# Tuning a minibinder against a Knr4/Smi1-like protein

The surface covered by this binder is a patchwork of strands, loops and a short stretch of helix, where exposed aromatic rings lie among lysines and arginines. It belongs to a Knr4/Smi1-like domain-containing protein from Bacillaceae. Every structure and every effect on binding described here comes from computation, with no experimental measurement behind it.

Target sequence: MPVKVEWKFEKPVATDRVLKQLENDLKVTLPFSYQQLVKQHNGARPRPNVIKTSNGNDRVVKTFLTVHPTKGGVKDVSEWLVNQLPKDMIPFANDPFGNYFCFNYETSRKEPTIVFWSHEKQQVESLANCFEEFLNNFI

The starting minibinder, 85 residues long: MTLEEAEKALREGREFINTKYPGEPKRIYARIDNDTLDIYQPVPSPDGGYWELIGRPPKYPGQTFDAYIRENAEILIEDGFEVVN

Predicted complex (target, then binder):
């Protein structure tokens, strides 16, 4: 049974209008489970905050990026990293060292996989087949 | 550190250390840029190193600067940081 995640330091919750605008700006469909999360706990920090991985390189989540169009949000970080992130990747959370958890839309604009991008190594690591699976891996 | 100490240190642009949690940077530097914070970590190099931007904590239009600083001070304390003297 997945652990219960406590969400801290929340920003104002997302509305359907904010989320639709973000989808239009990014030209993707955001996962339903992600939209439900940010309607309850936008821009928040999880506790526990470690994502278990199959290869033993567990990853720390620091903050889910706010979906509001402000400095440090999903849109802002996407634009900030436009020349560094691989194509079709949208950052939704960071780690403590400036790396990002991303939706990977390479194979589908509606059903992204979840990856970790290390800016130092310029490497992408697959984490989950969908956002709901990703959320179930907190430890 | 106390919340008040963390708030003062953020306003002054001071460095913080973390010896408590190995999953956090050992040292960070916070700088105010146009009423919001930029968070840096040191990266060593042959030339003596540089500061790398690792975070841009958001501030909402309705959030006062004092409330924004207090929130980020609370986060630093929760993450195990202490101000560098």
């Amino acid at each position: 049974m997945p652990v219960k995640v406590e969400w801290k330091f929340e920003k104002p919750v997302a509305t359907d209008r904010v989320l639709k605008q973000l989808e239009n700006d990014l030209k993707v469909t955001l996962p339903f489970s992600y939209q439900q999360l940010v309607k309850q706990h936008n821009g928040a920090r999880p506790r526990p905050n470690v994502i278990k991985t199959s290869n033993g390189n567990d990853r720390v989540v620091k903050t889910f990026l706010t979906v509001h169009p402000t400095k440090g949000g999903v849109k802002d970080v996407s634009e900030w990293l436009v020349n560094q992130l691989p194509k079709d990747m949208i950052p939704f959370a960071n780690d403590p060292f400036g790396n990002y958890f991303c939706f990977n839309y390479e194979t589908s604009r509606k059903e992204p996989t979840i990856v970790f991008w290390s800016h130092e190594k310029q490497q992408v690591e697959s984490l989950a087949n969908c956002f709901e699976e990703f959320l179930n891996n907190f430890i | 550190m106390t919340l008040e100490e963390a708030e003062k240190a953020l306003r002054e642009g001071r460095e913080f250390i973390n010896t408590k949690y190995p999953g956090e940077p050992k040292r960070i530097y916070a700088r105010i840029d146009n009423d919001t914070l930029d968070i840096y970590q040191p990266v060593p190099s042959p030339d003596g190193g540089y500061w790398e931007l690792i975070g841009r904590p958001p501030k909402y239009p309705g959030q006062t600067f004092d409330a924004y600083i207090r929130e980020n001070a609370e986060i630093l304390i929760e993450d195990g940081f202490e101000v560098v003297n």

In the starting model, acidic residues on the binder's second helix face target Lys8, Lys11, Arg45, Arg47 and Lys62. The binder's third and fourth strands and the following loop meet target Lys71, Asp76 and Trp80, while binder Pro25 and Ile54 rest against target Phe97. Each variant is built on and compared with the template, the best design so far. Replacements always refer to the binder.

## The binder's strands and the opposing loops

D33R is predicted to weaken binding severely. Asp33, on the second strand, lies at the edge of contact with target Lys71, and with arginine in its place the complex cannot be modelled reliably. Repulsion is a plausible cause, since a positive side chain replaces a negative one beside a lysine.

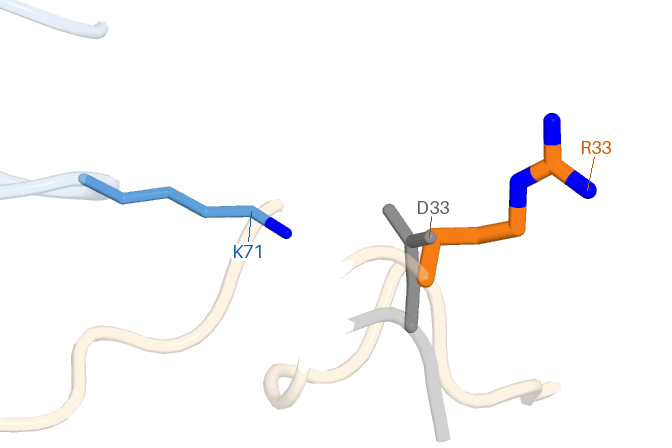
D33R near target Lys71, with the old side chain in gray, the new one in orange and target residues in blue. The close-ups each come from a single predicted structure, whose polar contacts are dashed; only those that persist from model to model count as bonds in the text.

E52A/I54F/R56V also brings a large predicted loss. In the template, Glu52 grazes target His119, Ile54 lies against target Phe97 and Gly98, and Arg56 pairs with target Asp76 while leaning on Lys71 and Trp80. The variant has no dependable binding geometry. Phenylalanine may be too bulky for the fourth strand and valine cannot form a salt bridge, but the effects cannot be separated.

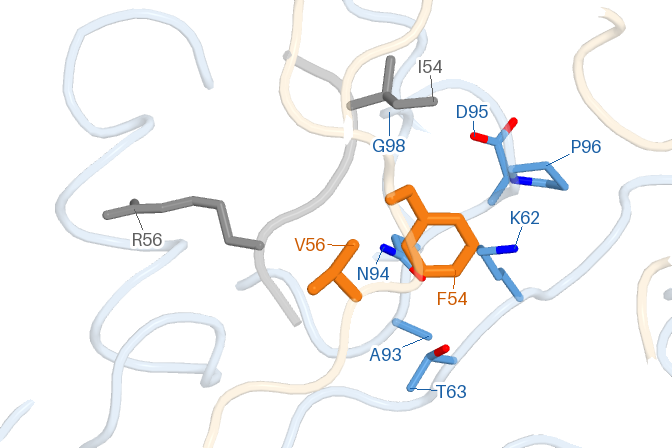
I54F and R56V, with the variant laid onto the earlier pose, near target Lys62, Asn94, Pro96 and Gly98.

I32L/E52R is predicted to improve binding and becomes the template. Position 32, on the second strand, makes no lasting target contact with either side chain. Arg52 brushes target Phe97 and Glu120, where glutamate only skimmed His119. Elsewhere, binder Pro58 gains contact with target Lys11, and Arg56 slips off target Trp80. Removing a negative charge near Glu120 may help, although the contacts are light and neither replacement is tested alone.

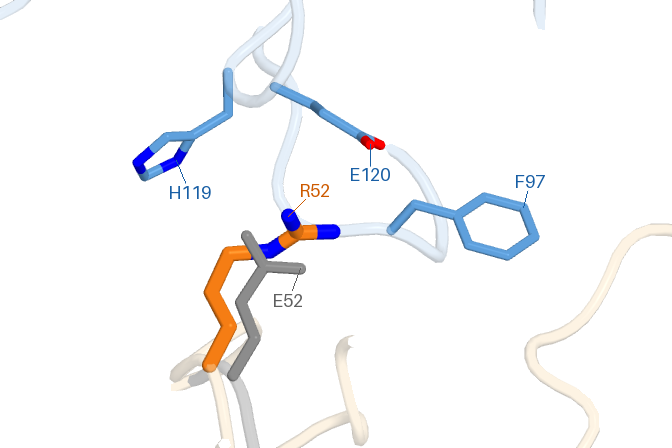
E52R with target Phe97, His119 and Glu120.

## The second helix and the basic patch

For E78Y, the prediction is weaker binding. Glu78, on the second helix, forms salt bridges with target Lys8 and Arg47. Tyrosine lies against target Phe9 and Arg47 and hydrogen-bonds to the latter, but it has no charge to offer. The new packing apparently fails to repay the lost ion pairs in this positive region, and glutamate stays.

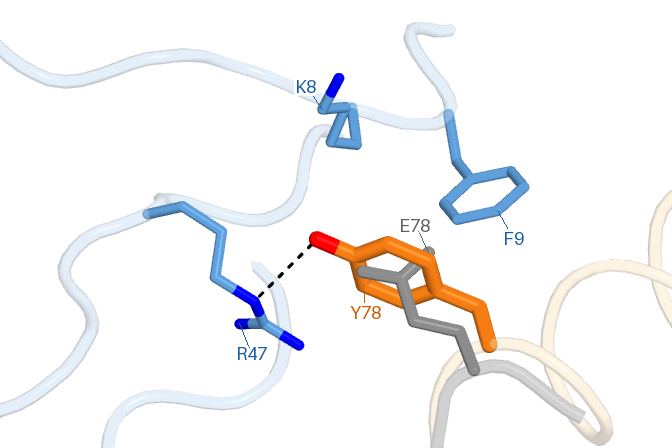
E78Y with target Lys8, Phe9 and Arg47.

## Around target Phe97

Q41L is predicted to strengthen binding and is carried forward. On the third strand, Gln41 hardly reaches target Phe97, whereas leucine settles against the ring. Binder Arg52 also gains a hydrogen bond to the backbone of Phe97. This replacement is made alone, so the gain belongs to it, probably because a nonpolar side chain covers an exposed aromatic ring better than an amide does.

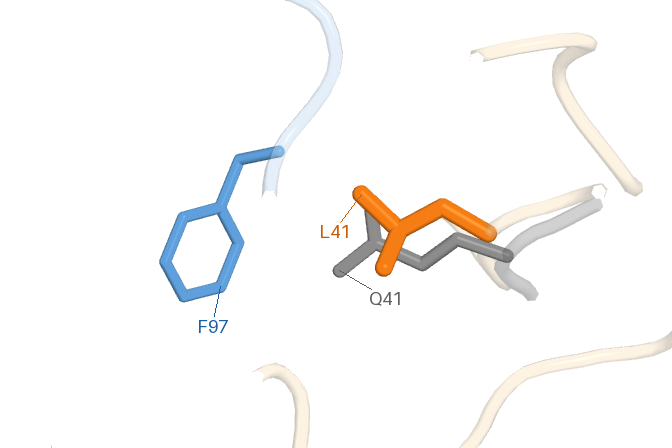
Q41L beside target Phe97.

I28P/G55A is predicted to be strongly deleterious, leaving the template unchanged. Neither original residue holds a steady contact. Pro28 now meets target Phe97, and Ala55 comes just within reach of target Lys62, Trp80 and Asn94. Binder Glu24 loses its salt bridge to target Lys62 and, along with Pro25, leaves target Pro96, while binder Tyr21 moves onto Pro96 and Phe97. Proline lacks a backbone NH and may distort the second strand, though this pair alone cannot establish that.

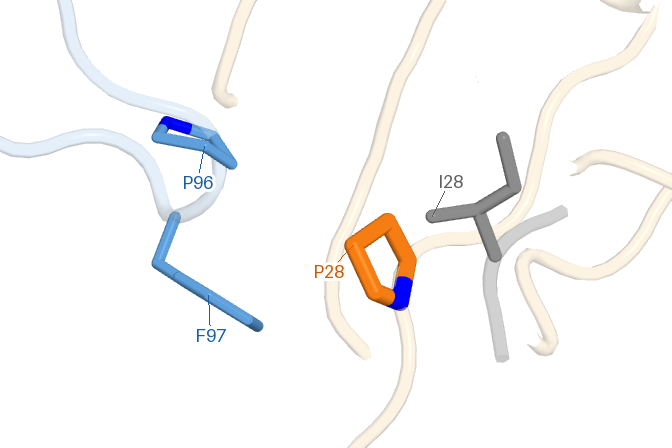
I28P with target Pro96 and Phe97.

A large predicted loss follows E24S/L53V, which is also discarded. In the loop, Ser24 touches target Phe97 but gives up glutamate's contacts with Lys62 and Pro96. On the fourth strand, the shorter Val53 scarcely reaches target Trp80, which leucine covered. Binder Pro25 also leaves the target, and Asp33 loses a salt bridge that it makes with target Lys71 in this template. Poorer coverage of the tryptophan could contribute, but it is only one of several changes.

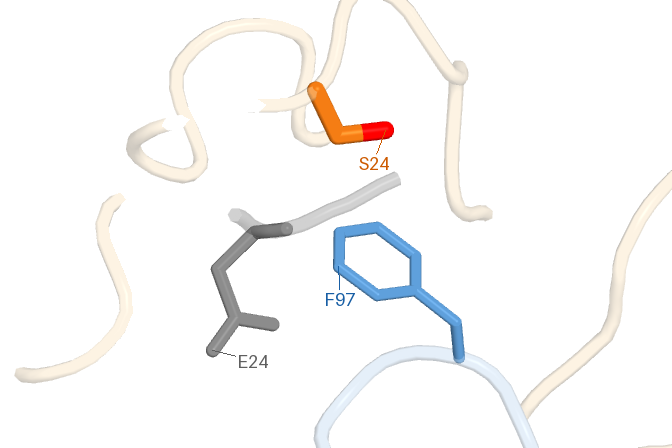
E24S near target Phe97, with the old binder laid onto the new pose.

## From target Lys71 and Trp80 to the Lys11 loop

T36S/R56K/P58D is predicted to be neutral and is not adopted. Ser36, on the third strand, keeps threonine's hydrogen bond to target Lys71. Lys56 preserves the salt bridge to target Asp76 and the contact with Trp80. In the same loop, Asp58 stays against target Thr66, losing proline's contact with Lys11 but hydrogen-bonding to Thr70. The first two replacements conserve the original chemistry, which may be why they are tolerated.

The binder also shifts: its Glu24 and Pro25 leave target Pro96, the bridge from Glu24 to target Lys62 breaks, and binder Asn18 and Tyr21 move onto target Phe97, with Tyr21 also reaching target Val60.

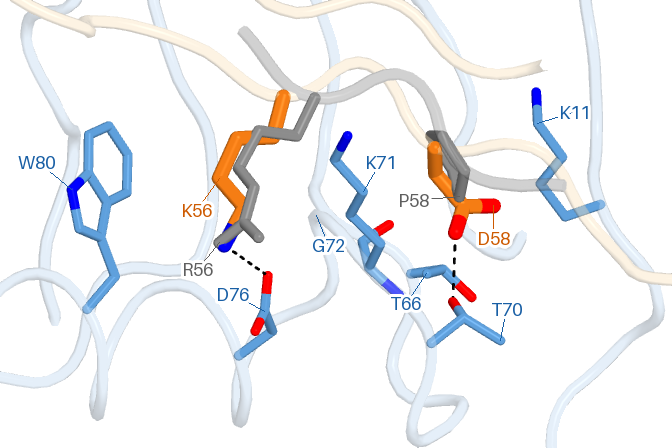
R56K and P58D with target Lys11, Thr66, Thr70, Lys71, Asp76 and Trp80.

I39T leaves predicted binding essentially unchanged, so the template stands. Neither isoleucine nor threonine at this third-strand position has a persistent partner on the target. Even so, the same shift appears, with Asn18 and Tyr21 taking over from Glu24 and Pro25. The two arrangements seem about equally favorable, so losing the Glu24 contacts is probably not enough to explain the earlier predicted losses.

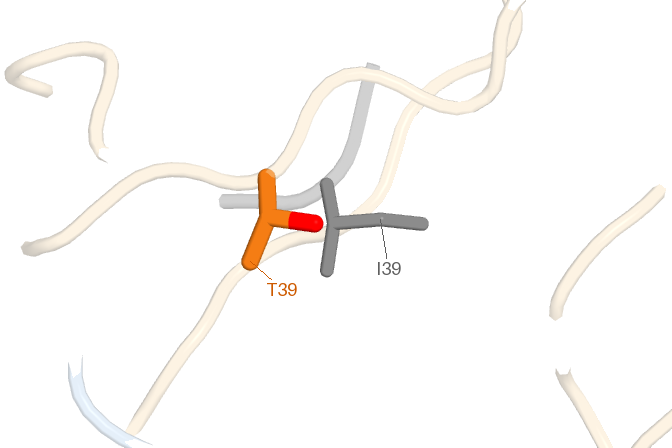
I39T, with no target residue close enough to be drawn.

D33Y/Y60L/E74A is likewise predicted to be neutral and is set aside. Tyr33 gives up the salt bridge to target Lys71. Leu60, in the loop, keeps tyrosine's contact with target Pro12 and adds Lys11, while Ala74, on the second helix, still meets target Phe9. The Asn18 and Tyr21 contacts appear again. Unless the other replacements compensate, the Asp33 bridge is dispensable, which suggests that the trouble with D33R lies in the added positive charge.

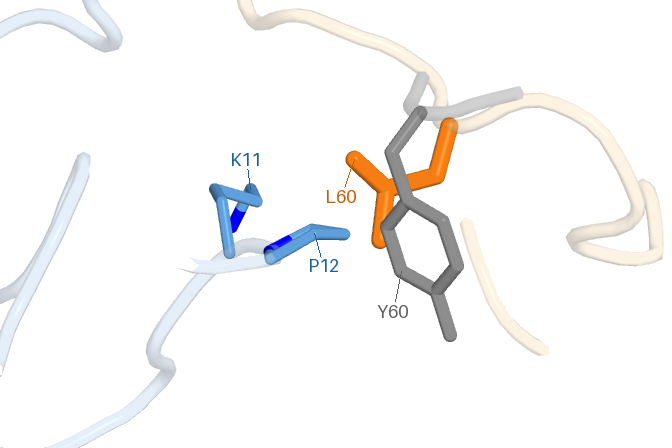
Y60L with target Lys11 and Pro12.

L41E/R56N is predicted to impair binding drastically and yields no trustworthy model of the complex. Glutamate puts a charge where leucine covered target Phe97, and asparagine is short and uncharged where arginine reached target Asp76 and Trp80. Either could be costly, and both original residues are kept.

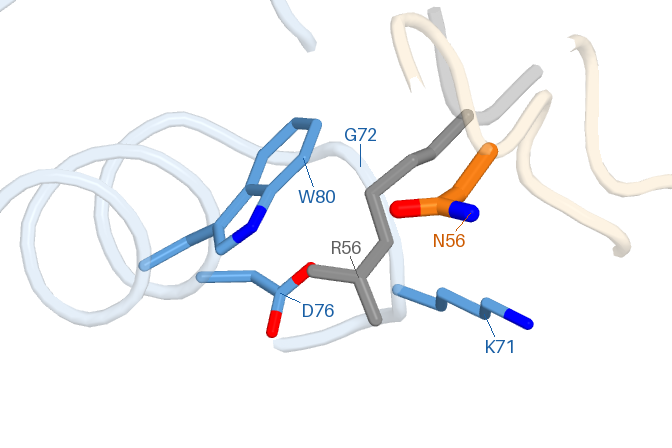
R56N with target Lys71, Gly72, Asp76 and Trp80.

With R56V/I75Y, predicted binding is again much weaker. Val56 retains contact with target Lys71 but loses Asp76 and Trp80. On the second helix, Tyr75 keeps isoleucine's contacts with target Phe9 and Arg45 and adds a hydrogen bond to Lys11. The binder shifts as it did in the neutral variants. The contacts make position 56 the likelier cause, although the tyrosine's bulk may also matter. The template is retained.

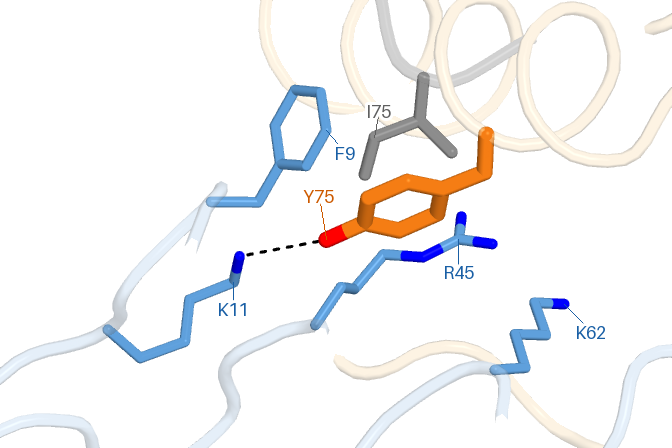
I75Y with target Phe9, Lys11, Arg45 and Lys62.

G55A/Y60M/N72Q gives a predicted gain and becomes the new template. Met60 extends across target Lys11, Pro12 and His68, where tyrosine met only Pro12. Ala55 lightly touches target Trp80, Asn94 and Tyr100, and the backbone of neighboring Ile54 gains a hydrogen bond to target Tyr100. Position 72, on the second helix, has no steady contact before or after.

Flexible methionine may fit this surface better than a rigid ring, and alanine may steady the fourth strand, but the credit cannot be divided. The presence of G55A here does make proline the stronger suspect in I28P/G55A.

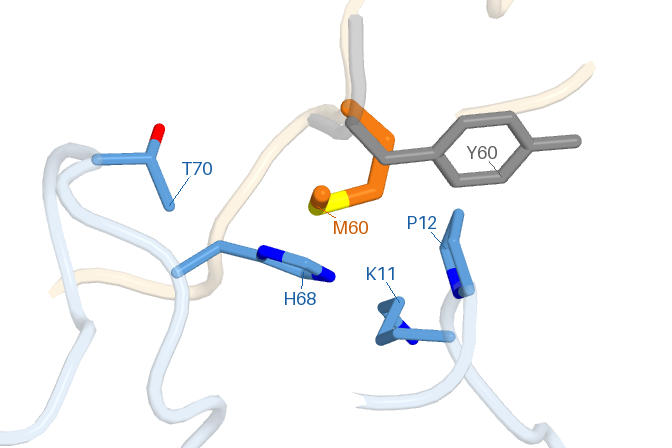
Y60M with target Lys11, Pro12, His68 and Thr70.

## The fourth strand and its flanking contacts

N18L/R56Q is predicted to weaken binding sharply and is dropped. On the first strand, Leu18 touches target Phe97 as asparagine does in this template, although binder Ile54 loses its contact with that ring. Gln56 stays against target Lys71 and hydrogen-bonds to Trp80, but the salt bridge to Asp76 is gone. A neutral hydrogen bond seems a poor substitute for that ion pair.

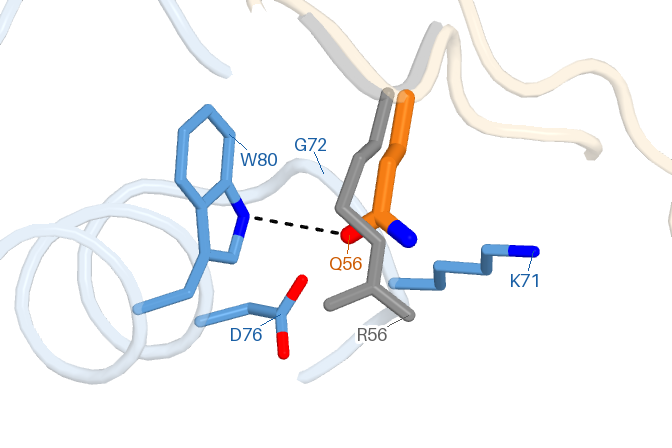
R56Q with target Lys71, Gly72, Asp76 and Trp80.

R52Q has no appreciable predicted effect on binding, and arginine stays. In this template, Arg52 lies against target His119 and hydrogen-bonds to it, including its backbone. Glutamine keeps the packing without the hydrogen bonds, while binder Pro61 gains contact with target Thr70. A positive charge therefore seems unnecessary here, consistent with the idea that I32L/E52R benefits from removing glutamate.

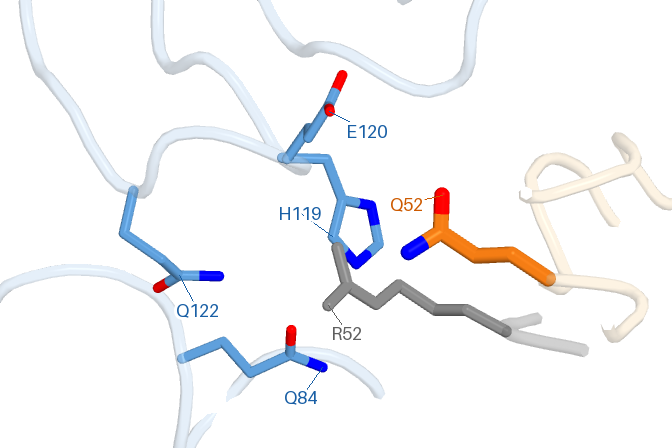
R52Q with target Gln84, His119, Glu120 and Gln122.

K26N/R56Q produces a large predicted loss. On the second strand, Lys26 rests on target Phe97 and pairs with Glu120, and asparagine does neither. Gln56 now hydrogen-bonds to target Lys71 but lacks arginine's contacts with Asp76 and Trp80. With salt bridges removed at both positions, the cost cannot be assigned to either one.

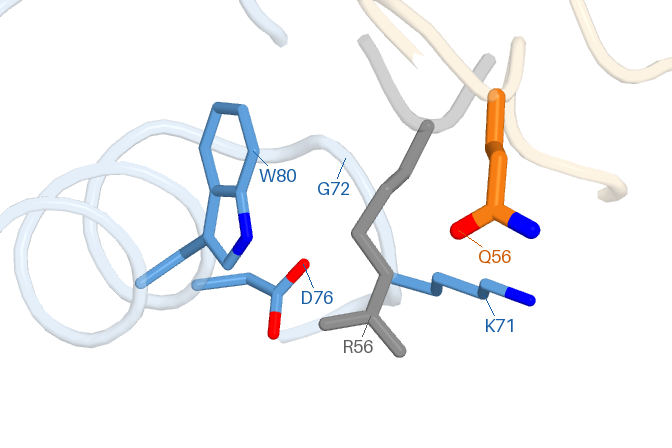
R56Q in the K26N/R56Q variant, with target Lys71, Gly72, Asp76 and Trp80.

## What the predictions favor

The best design is the template that emerges from G55A/Y60M/N72Q and also carries I32L, Q41L and E52R. It is predicted to bind far better than the starting design, with a confidently modelled interface.

Final sequence: MTLEEAEKALREGREFINTKYPGEPKRIYARLDNDTLDIYLPVPSPDGGYWRLIARPPKMPGQTFDAYIREQAEILIEDGFEVVN

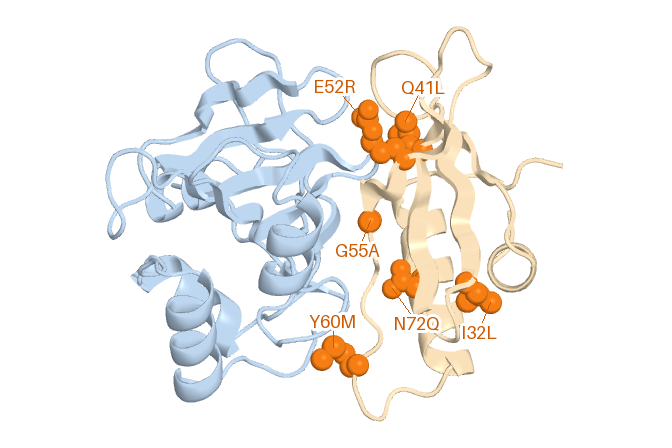
The whole final complex, with the target in pale blue, the binder in pale orange and side chains that differ from the start as orange spheres.

The predictions favor nonpolar cover for the target's exposed rings. Leucine at binder position 41, against target Phe97, is the one gain traced to a single replacement. Binder Asn18, Tyr21, Lys26, Ile54 and Phe81 surround the same ring, while Leu53 covers target Trp80. Methionine at position 60 suits the surface around target Lys11, Pro12 and His68, though its benefit is seen only alongside Ala55 and Gln72.

Position 56 appears to need a long, positive side chain that reaches target Asp76 and lies along Trp80, despite the nearby Lys71. Arginine and lysine both serve. Every variant with valine, asparagine or glutamine there shows a large predicted loss, although each carries other replacements too.

The target's basic residues call for acidic partners: binder Glu71, Glu78 and Asp79 for the patch formed by target Lys8, Lys11, Arg45, Arg47 and Lys62, and binder Asp38 for target Lys71. Position 52 accepts arginine or glutamine, and position 39 tolerates threonine. The clearest things to avoid are arginine at 33 and tyrosine at 78. On evidence from combined replacements, the predictions also disfavor proline at 28, glutamate at 41, a shorter side chain at 53, a bulky ring at 54 and, most consistently, loss of the positive charge at 56.